The target is Immunity protein 22 from the Chryseobacterium group.

Target sequence: MGLLSNILWAFQKKGYSSIEDFNKEITDYQTRILKEKASWEPHKVVIDAPEINVCYEAWIKGKEDIAVNETIIGDENEVFSEDNSDYDMFQVEFCAKLKADNGANFTALDLMYQLHNQVSHKELGDHIFFEGLTANDTEEQDNDLPLYFMYLGS

Starting binder: DEAIYFSEAFRRVLERGMESDDPRIREIARLLLRVLESEDPELRELLREVASFFPERMADRILERLAVKDLDEEEAVEYVVRELKYYARMARRR

Backbone model:
């Protein structure tokens, strides 16, 4: 089971400027669908590190849509070649560096809020449903940030 | 034991869908429960296979998608059957 795989959320093309507003929406989302089975614990520490890398796929129009905290995976010339475009967009795999709001560790709420706002201005196609994070389980080098892969379903 | 538990959990999740505030979700859930109880030998066999390995989490995700997607009745049934077939294939690959 991946990290937070029990948490239901549908990403939207709408950023949140208030973590409190985001928490209300994601809490209501759990309750509406899971009712008494909802297990959302917004203040629970889920990653005990002050910074992490998270990878995910999305569609963008070009290099101008890469955020300052993102890098892309793969050869830039191949990724943005005409052969890989569809409707003037490119499917790109991103790695984003996230910093815990409290400077020490990520709560479930902090993490989900940052993930939502990280992708809210990108095209996800049909794959808008959060399905958890999987940690890179290989032995980590001491100087590397923890690496996670975010999974999205349709 | 676990196969029986998963089958009852799946039925219970669909019954909860019948209590949804959204009348469209209620009707989709009713349709699927009727299919589960009365139906097509091929589909009943598929549901039996999925029920043996169907985690409650997957049922919750199916209900989530039905609540969020703007699907007509035929599209919703087709979506659920496709998802069940996918999970059955994944279970067999083990």
């Amino acid at each position: 089971m991946g990290l937070l795989s029990n948490i239901l959320w549908a990403f939207q093309k709408k950023g949140y400027s208030s973590i409190e507003d985001f928490n209300k929406e994601i809490t209501d989302y759990q309750t509406r669908i899971l009712k008494e089975k909802a297990s959302w614990e917004p203040h629970k520490v889920v990653i005990d590190a002050p910074e992490i890398n998270v990878c995910y796929e999305a569609w963008i129009k070009g290099k101008e849509d890469i955020a300052v905290n993102e890098t892309i995976i793969g050869d830039e010339n191949e990724v943005f070649s005409e052969d890989n475009s569809d409707y003037d967009m490119f499917q790109v795999e991103f790695c984003a560096k996230l910093k815990a709001d409290n400077g020490a560790n990520f709560t479930a709420l902090d993490l989900m809020y940052q993930l939502h706002n990280q992708v809210s201005h990108k095209e996800l196609g049909d794959h808008i449903f959060f399905e958890g994070l999987t940690a890179n389980d290989t032995e980590e080098q001491d100087n590397d940030l923890p690496l996670y892969f975010m999974y999205l379903g349709s | 034991d676990e196969a029986i538990y998963f089958s009852e959990a799946f039925r219970r999740v669909l019954e909860r869908g019948m209590e949804s505030d959204d009348p469209r979700i209620r009707e989709i859930a009713r349709l699927l429960l009727r299919v589960l109880e009365s139906e097509d030998p091929e589909l009943r066999e598929l549901l039996r296979e999925v029920a043996s390995f169907f985690p409650e989490r997957m049922a919750d995700r199916i209900l989530e998608r039905l609540a969020v997607k703007d699907l007509d009745e035929e599209e919703a049934v087709e979506y659920v059957v496709r998802e069940l077939k996918y999970y059955a294939r994944m279970a067999r690959r083990r």

Every structure and outcome here is computed from a predicted interface, not measured.

## Positions 57 and 86

Does R57L+Y86R weaken predicted binding? No, it strengthens it greatly, and this variant becomes the reference. In the binder's fourth helix, Leu57 still rests against target Ser5 but gives up arginine's backbone hydrogen bond there and its contact with Asn6. In the fifth helix, Arg86 forms a salt bridge with target Glu131, where tyrosine had no lasting contact. Binder Phe54 also reaches target Met1. The new charge pair plausibly helps, though neither substitution is tested alone.

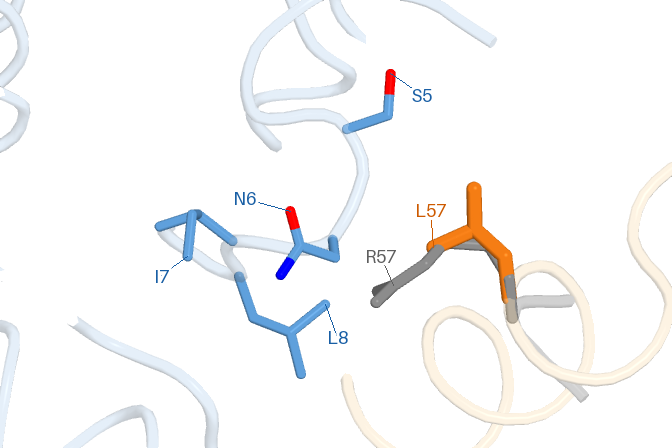
R57L beside target Ser5 and Asn6, with the old side chain gray, the new one orange and the target's residues blue. Only one of the repeated predictions is pictured each time, with dashes for its possible hydrogen bonds; the text follows the consensus of the predictions, so the two can differ.

## Positions 16, 57, 64 and 94

What does R16Y+L57A+E64F+R94Q do to predicted binding? It impairs it severely, leaving no reliable placement on the target. In the reference, binder Glu64 lies against target Leu8, Tyr29, Ile33 and Phe129 and hydrogen-bonds to Tyr29. Phenylalanine is bulkier and cannot make that bond, which makes it a suspect, although Ala57 also offers target Ser5 less surface.

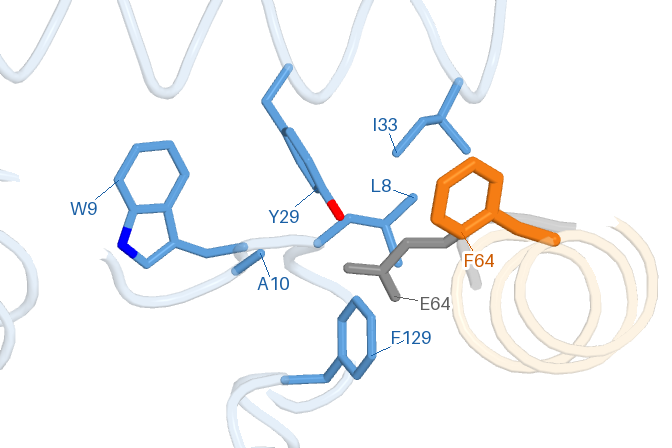
E64F among target Leu8, Tyr29, Ile33 and Phe129.

## Positions 77 and 87

Is V77I+Y87H likely to strengthen binding? No, it is predicted to weaken it. In the binder's fifth helix, neither valine nor isoleucine at 77 holds a target contact, and His87 loses only tyrosine's faint brush with target Glu131. The contacts leave this decline largely unexplained.

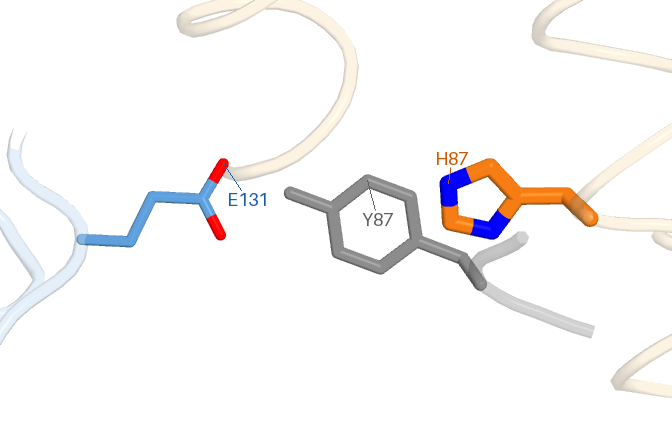
Y87H near target Glu131.

## Positions 65 and 82

Does modelled binding get better or worse with R65L+R82E? Much worse, and the binder's position becomes uncertain. Binder Arg65 lies against target Phe129 and pairs with Glu131. Leucine could offer the packing but not the charge. Binder Arg82 only grazes target Ser154, but glutamate there may add repulsion near the same acidic region.

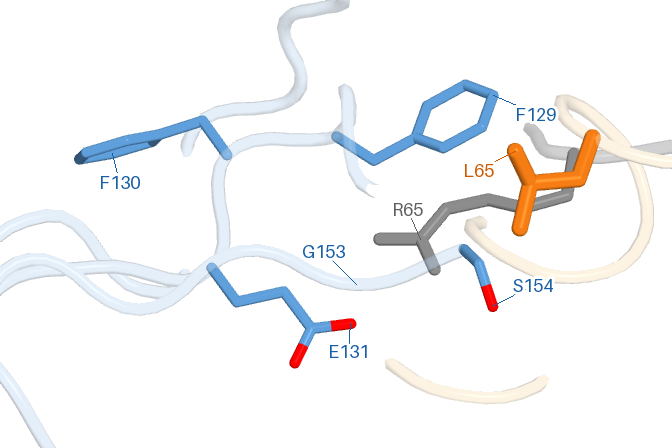
R65L overlaid on the reference pose, near target Phe129 and Glu131.

## Positions 60, 68 and 83

Does D60H+V68E+E83D make a better binder in the model? No, a far worse one, with no dependable docking. Histidine replaces the binder aspartate that touches target Leu34 and pairs with Lys37. Glu68 puts a charge where valine meets the target's Tyr29 and Phe129 rings, and Asp83 shortens an acid near target Glu131. Any of the three could contribute.

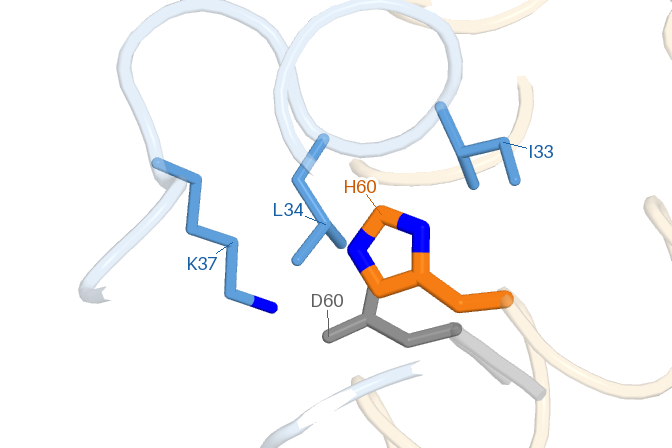
D60H overlaid on the reference pose, near target Leu34 and Lys37.

## Positions 24, 58, 72 and 87

Might R24E+M58L+D72S+Y87H weaken predicted binding? It strengthens it, and all four substitutions enter the reference. In the binder's second helix, Arg24 had no stable partner, whereas Glu24 forms a salt bridge with target Arg32, as binder Asp22 now does too. Binder Arg65 also packs against target Glu131. The other three new residues hold no target contact, so charge matching at Arg32 is the likeliest explanation.

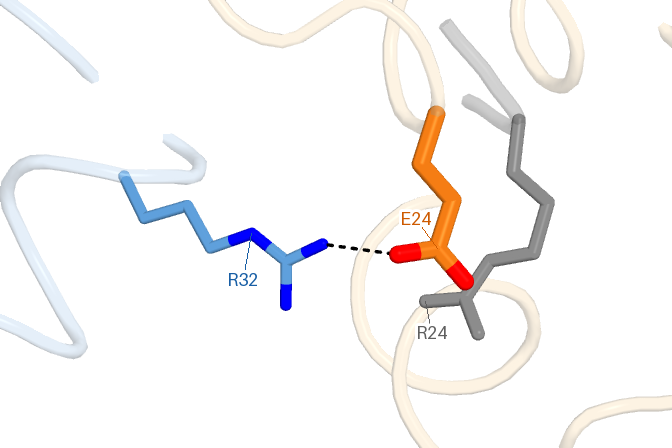
R24E beside target Arg32, with the old binder overlaid on the new pose.

## Positions 25, 63, 64 and 65

And the effect of I25V+L63F+E64L+R65E on predicted binding? A large loss, with no trustworthy pose. Binder Leu64 cannot hydrogen-bond to target Tyr29, and Glu65 sets an acid where arginine paired with target Glu131. Both look costly, but the binder also shrinks its side chain against target Arg32 and enlarges one near Ile33.

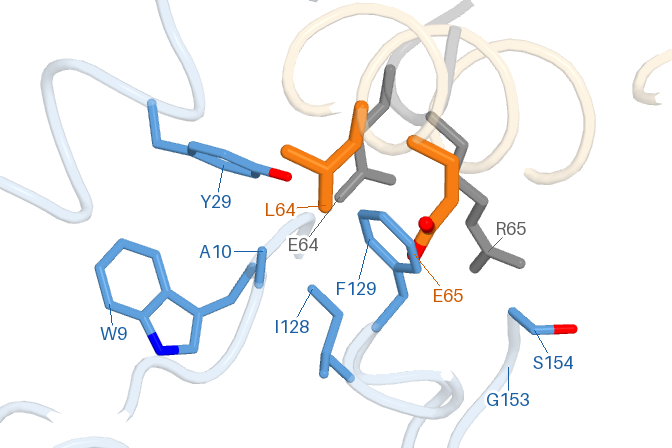
E64L and R65E overlaid on the reference pose, near target Tyr29 and Phe129.

## Positions 9 and 49

Should we expect A9V+E49R to strengthen binding? No, the prediction is far weaker. These positions, in the binder's first and third helices, have no persistent target contact before or after. An effect on the binder's own fold is possible, but the contacts give no explanation.

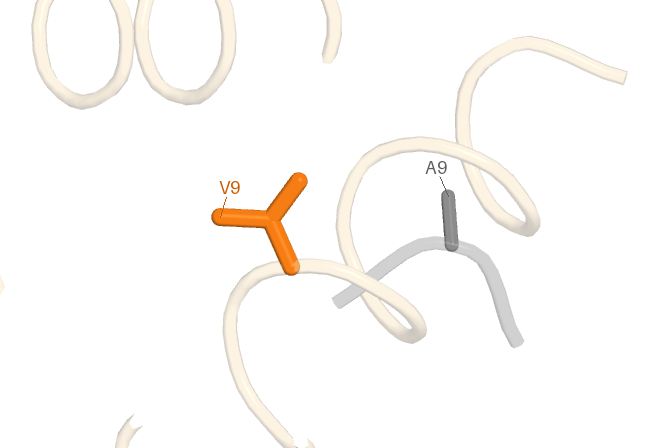
A9V, with no target residue close enough to be drawn.

## Positions 79 and 83

Which way does Y79N+E83D move predicted binding? Sharply down. In the binder's fifth helix, Asn79 keeps tyrosine's packing and backbone hydrogen bond with target Ser154. Asp83, still near the like-charged target Glu131, adds contact with Gly153 and hydrogen bonds to Ser154. But the binder shifts, and both salt bridges to target Arg32 disappear. The shorter side chains may gain local contacts at the expense of the wider fit.

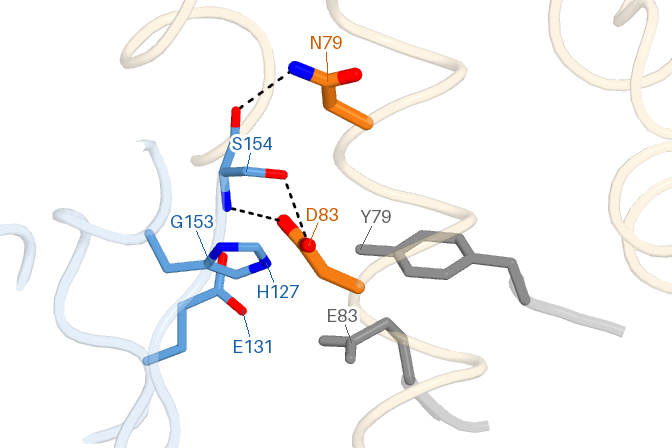
Y79N and E83D near target Glu131, Gly153 and Ser154, with the old binder overlaid on the new pose.

## Positions 54, 60 and 67

Does F54D+D60H+A67L improve modelled binding? Yes, and this variant becomes the reference. Binder Leu67 packs against target Arg32, which alanine scarcely reached, and its longer hydrocarbon chain plausibly suits arginine's nonpolar stem. His60 keeps target Leu34 but loses the Lys37 salt bridge. In a binder loop, Asp54 lets go of target Met1 and Phe53 takes over. The credit cannot be divided, but D60H is evidently tolerated here.

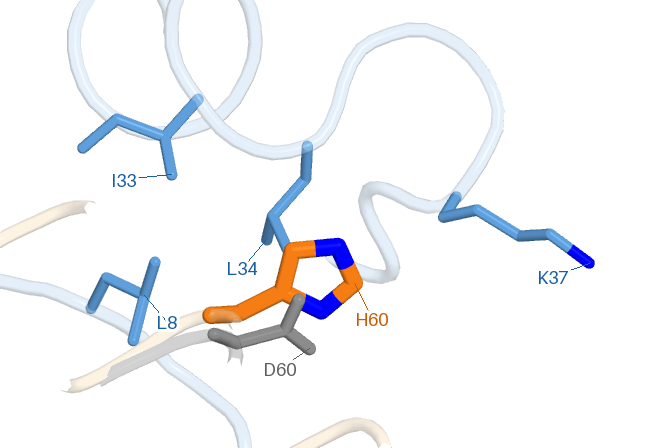
D60H beside target Leu34 and Lys37.

## Positions 79 and 83 again

Does Y79N+E83D also weaken predicted binding on this new reference? Yes, greatly. Binder Asn79 and Asp83 again engage target Ser154, the pose moves, and binder Asp22 and Glu24 lose target Arg32. The repetition supports the idea that this pair pulls the binder out of a better arrangement.

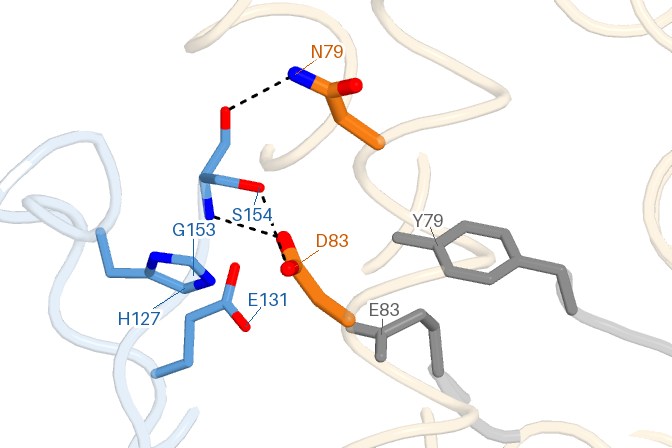
Y79N and E83D near target Gly153 and Ser154, with the old binder overlaid on the new pose.

## Positions 43, 68 and 79

How does L43I+V68E+Y79N affect predicted binding? It impairs it. Binder position 43 stays out of contact. Glu68 still meets target Phe129, but brings a charge to a nonpolar ring. Binder Asn79, here without Asp83, loses the hydrogen bond and hardly reaches target Ser154, suggesting that tyrosine's length is useful.

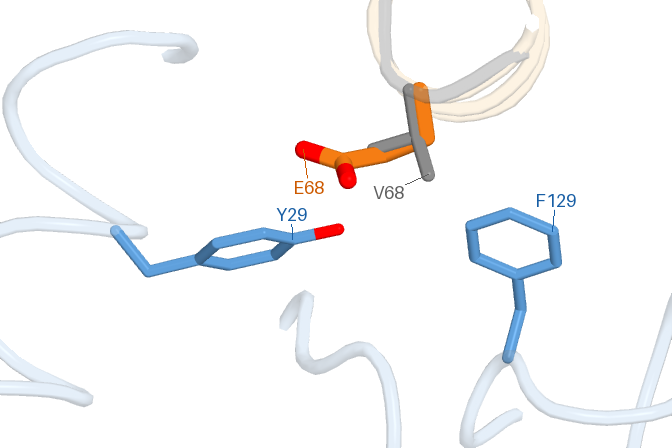
V68E beside target Tyr29 and Phe129.

## Positions 25, 61, 64 and 65

Is stronger binding likely with I25Y+R61E+E64M+R65H? No, predicted binding falls steeply and the pose is unresolved. The binder gives up both fourth-helix arginines that pair with target Glu131, one of which, Arg61, also hydrogen-bonds to the target's Ser5 backbone. Met64 cannot replace glutamate's bond to target Tyr29, and Tyr25 adds bulk by target Arg32. Too much changes to isolate a cause.

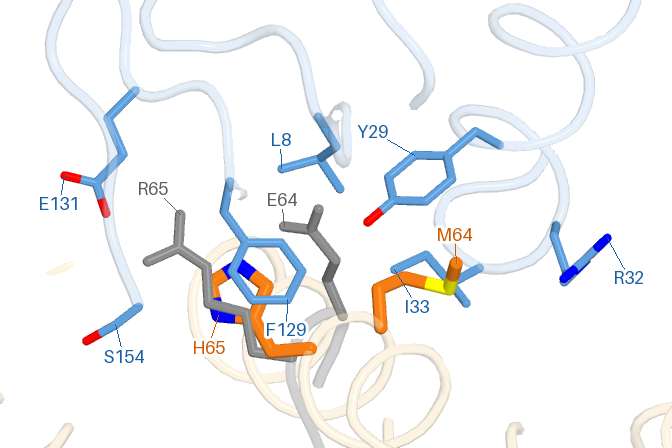
E64M and R65H near target Tyr29, Phe129 and Glu131.

## Positions 79, 83 and 84

Is modelled binding better or worse with Y79N+E83D+L84R? Far worse. Binder position 84 holds no target contact either way, while Asn79 and Asp83 gather at target Ser154 and the binder shifts once more. This time binder Arg86 loses its salt bridge to target Glu131, and Phe53 leaves target Met1. New hydrogen bonds again seem not to repay the displacement.

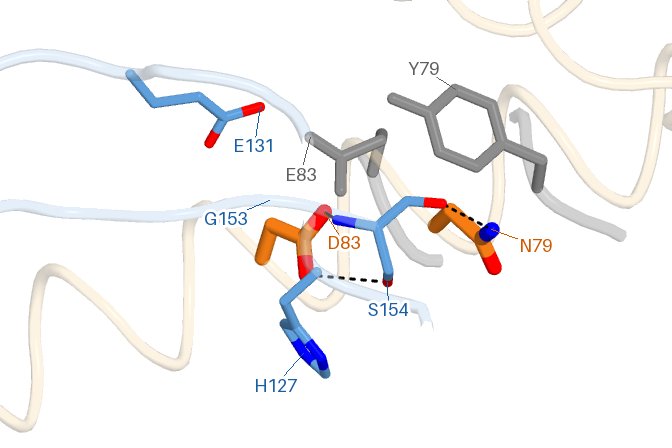
Y79N and E83D near target Glu131 and Ser154, with the old binder overlaid on the new pose.

## Positions 31, 68 and 84

Does L31R+V68E+L84R raise predicted binding? No, it drops a long way. Binder Glu68 touches target Tyr29 as well as Phe129, but the charge may be unwelcome there. Binder Lys69 loses its hydrogen bond to target Ser154. Positions 31 and 84 stay clear of the target, though swapping leucines for arginines could disturb the binder's own packing.

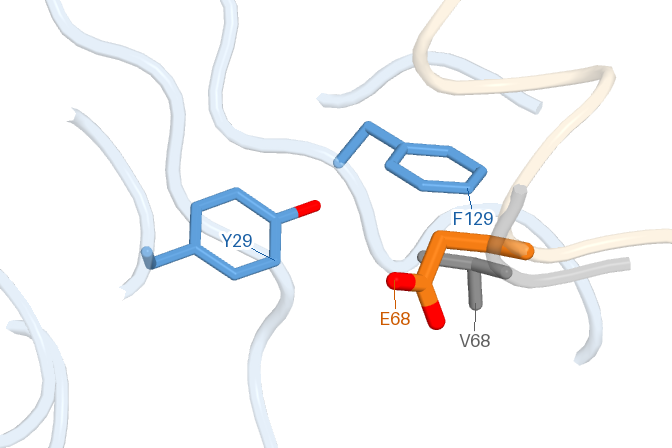
V68E near target Tyr29 and Phe129.

## What the predictions favor

The best design carries R24E+F54D+R57L+M58L+D60H+A67L+D72S+Y86R+Y87H. It has a confidently modelled interface and is predicted to bind far better than the start.

Final binder: DEAIYFSEAFRRVLERGMESDDPEIREIARLLLRVLESEDPELRELLREVASFDPELLAHRILERLLVKDLSEEEAVEYVVRELKRHARMARRR

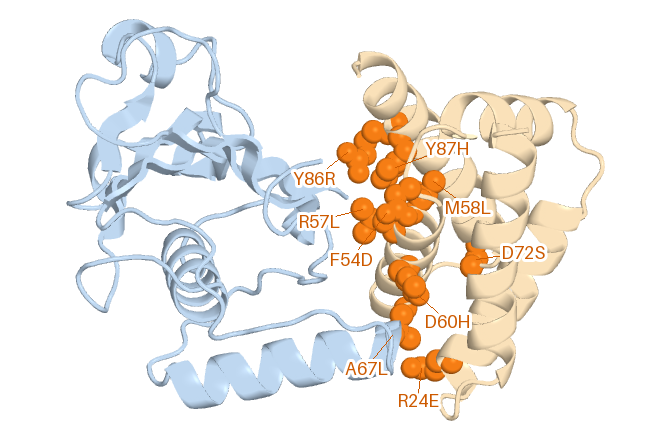
The final complex, with the target pale blue, the binder pale orange and side chains that differ from the start as orange spheres.

The predictions favor a binder whose fourth helix carries the interface, with Glu64 bonded to target Tyr29 amid nonpolar residues and a small nonpolar Val68 against target Phe129. They favor arginines at binder positions 61, 65 and 86 around target Glu131. For target Arg32, they favor acids at binder positions 22 and 24, with nonpolar Ile25 and Leu67 alongside. At the edges, binder Lys69 and Tyr79 hydrogen-bond to the target's Ser154 backbone, His60 covers target Leu34, and Phe53 meets target Met1.

Since substitutions always come in groups, the cautions are inferences. The predictions argue against replacing binder Glu64 with a nonpolar residue, removing Arg65, placing glutamate at 68 or shortening 79 and 83 together. Even binder positions that never touch the target are not automatically free to change.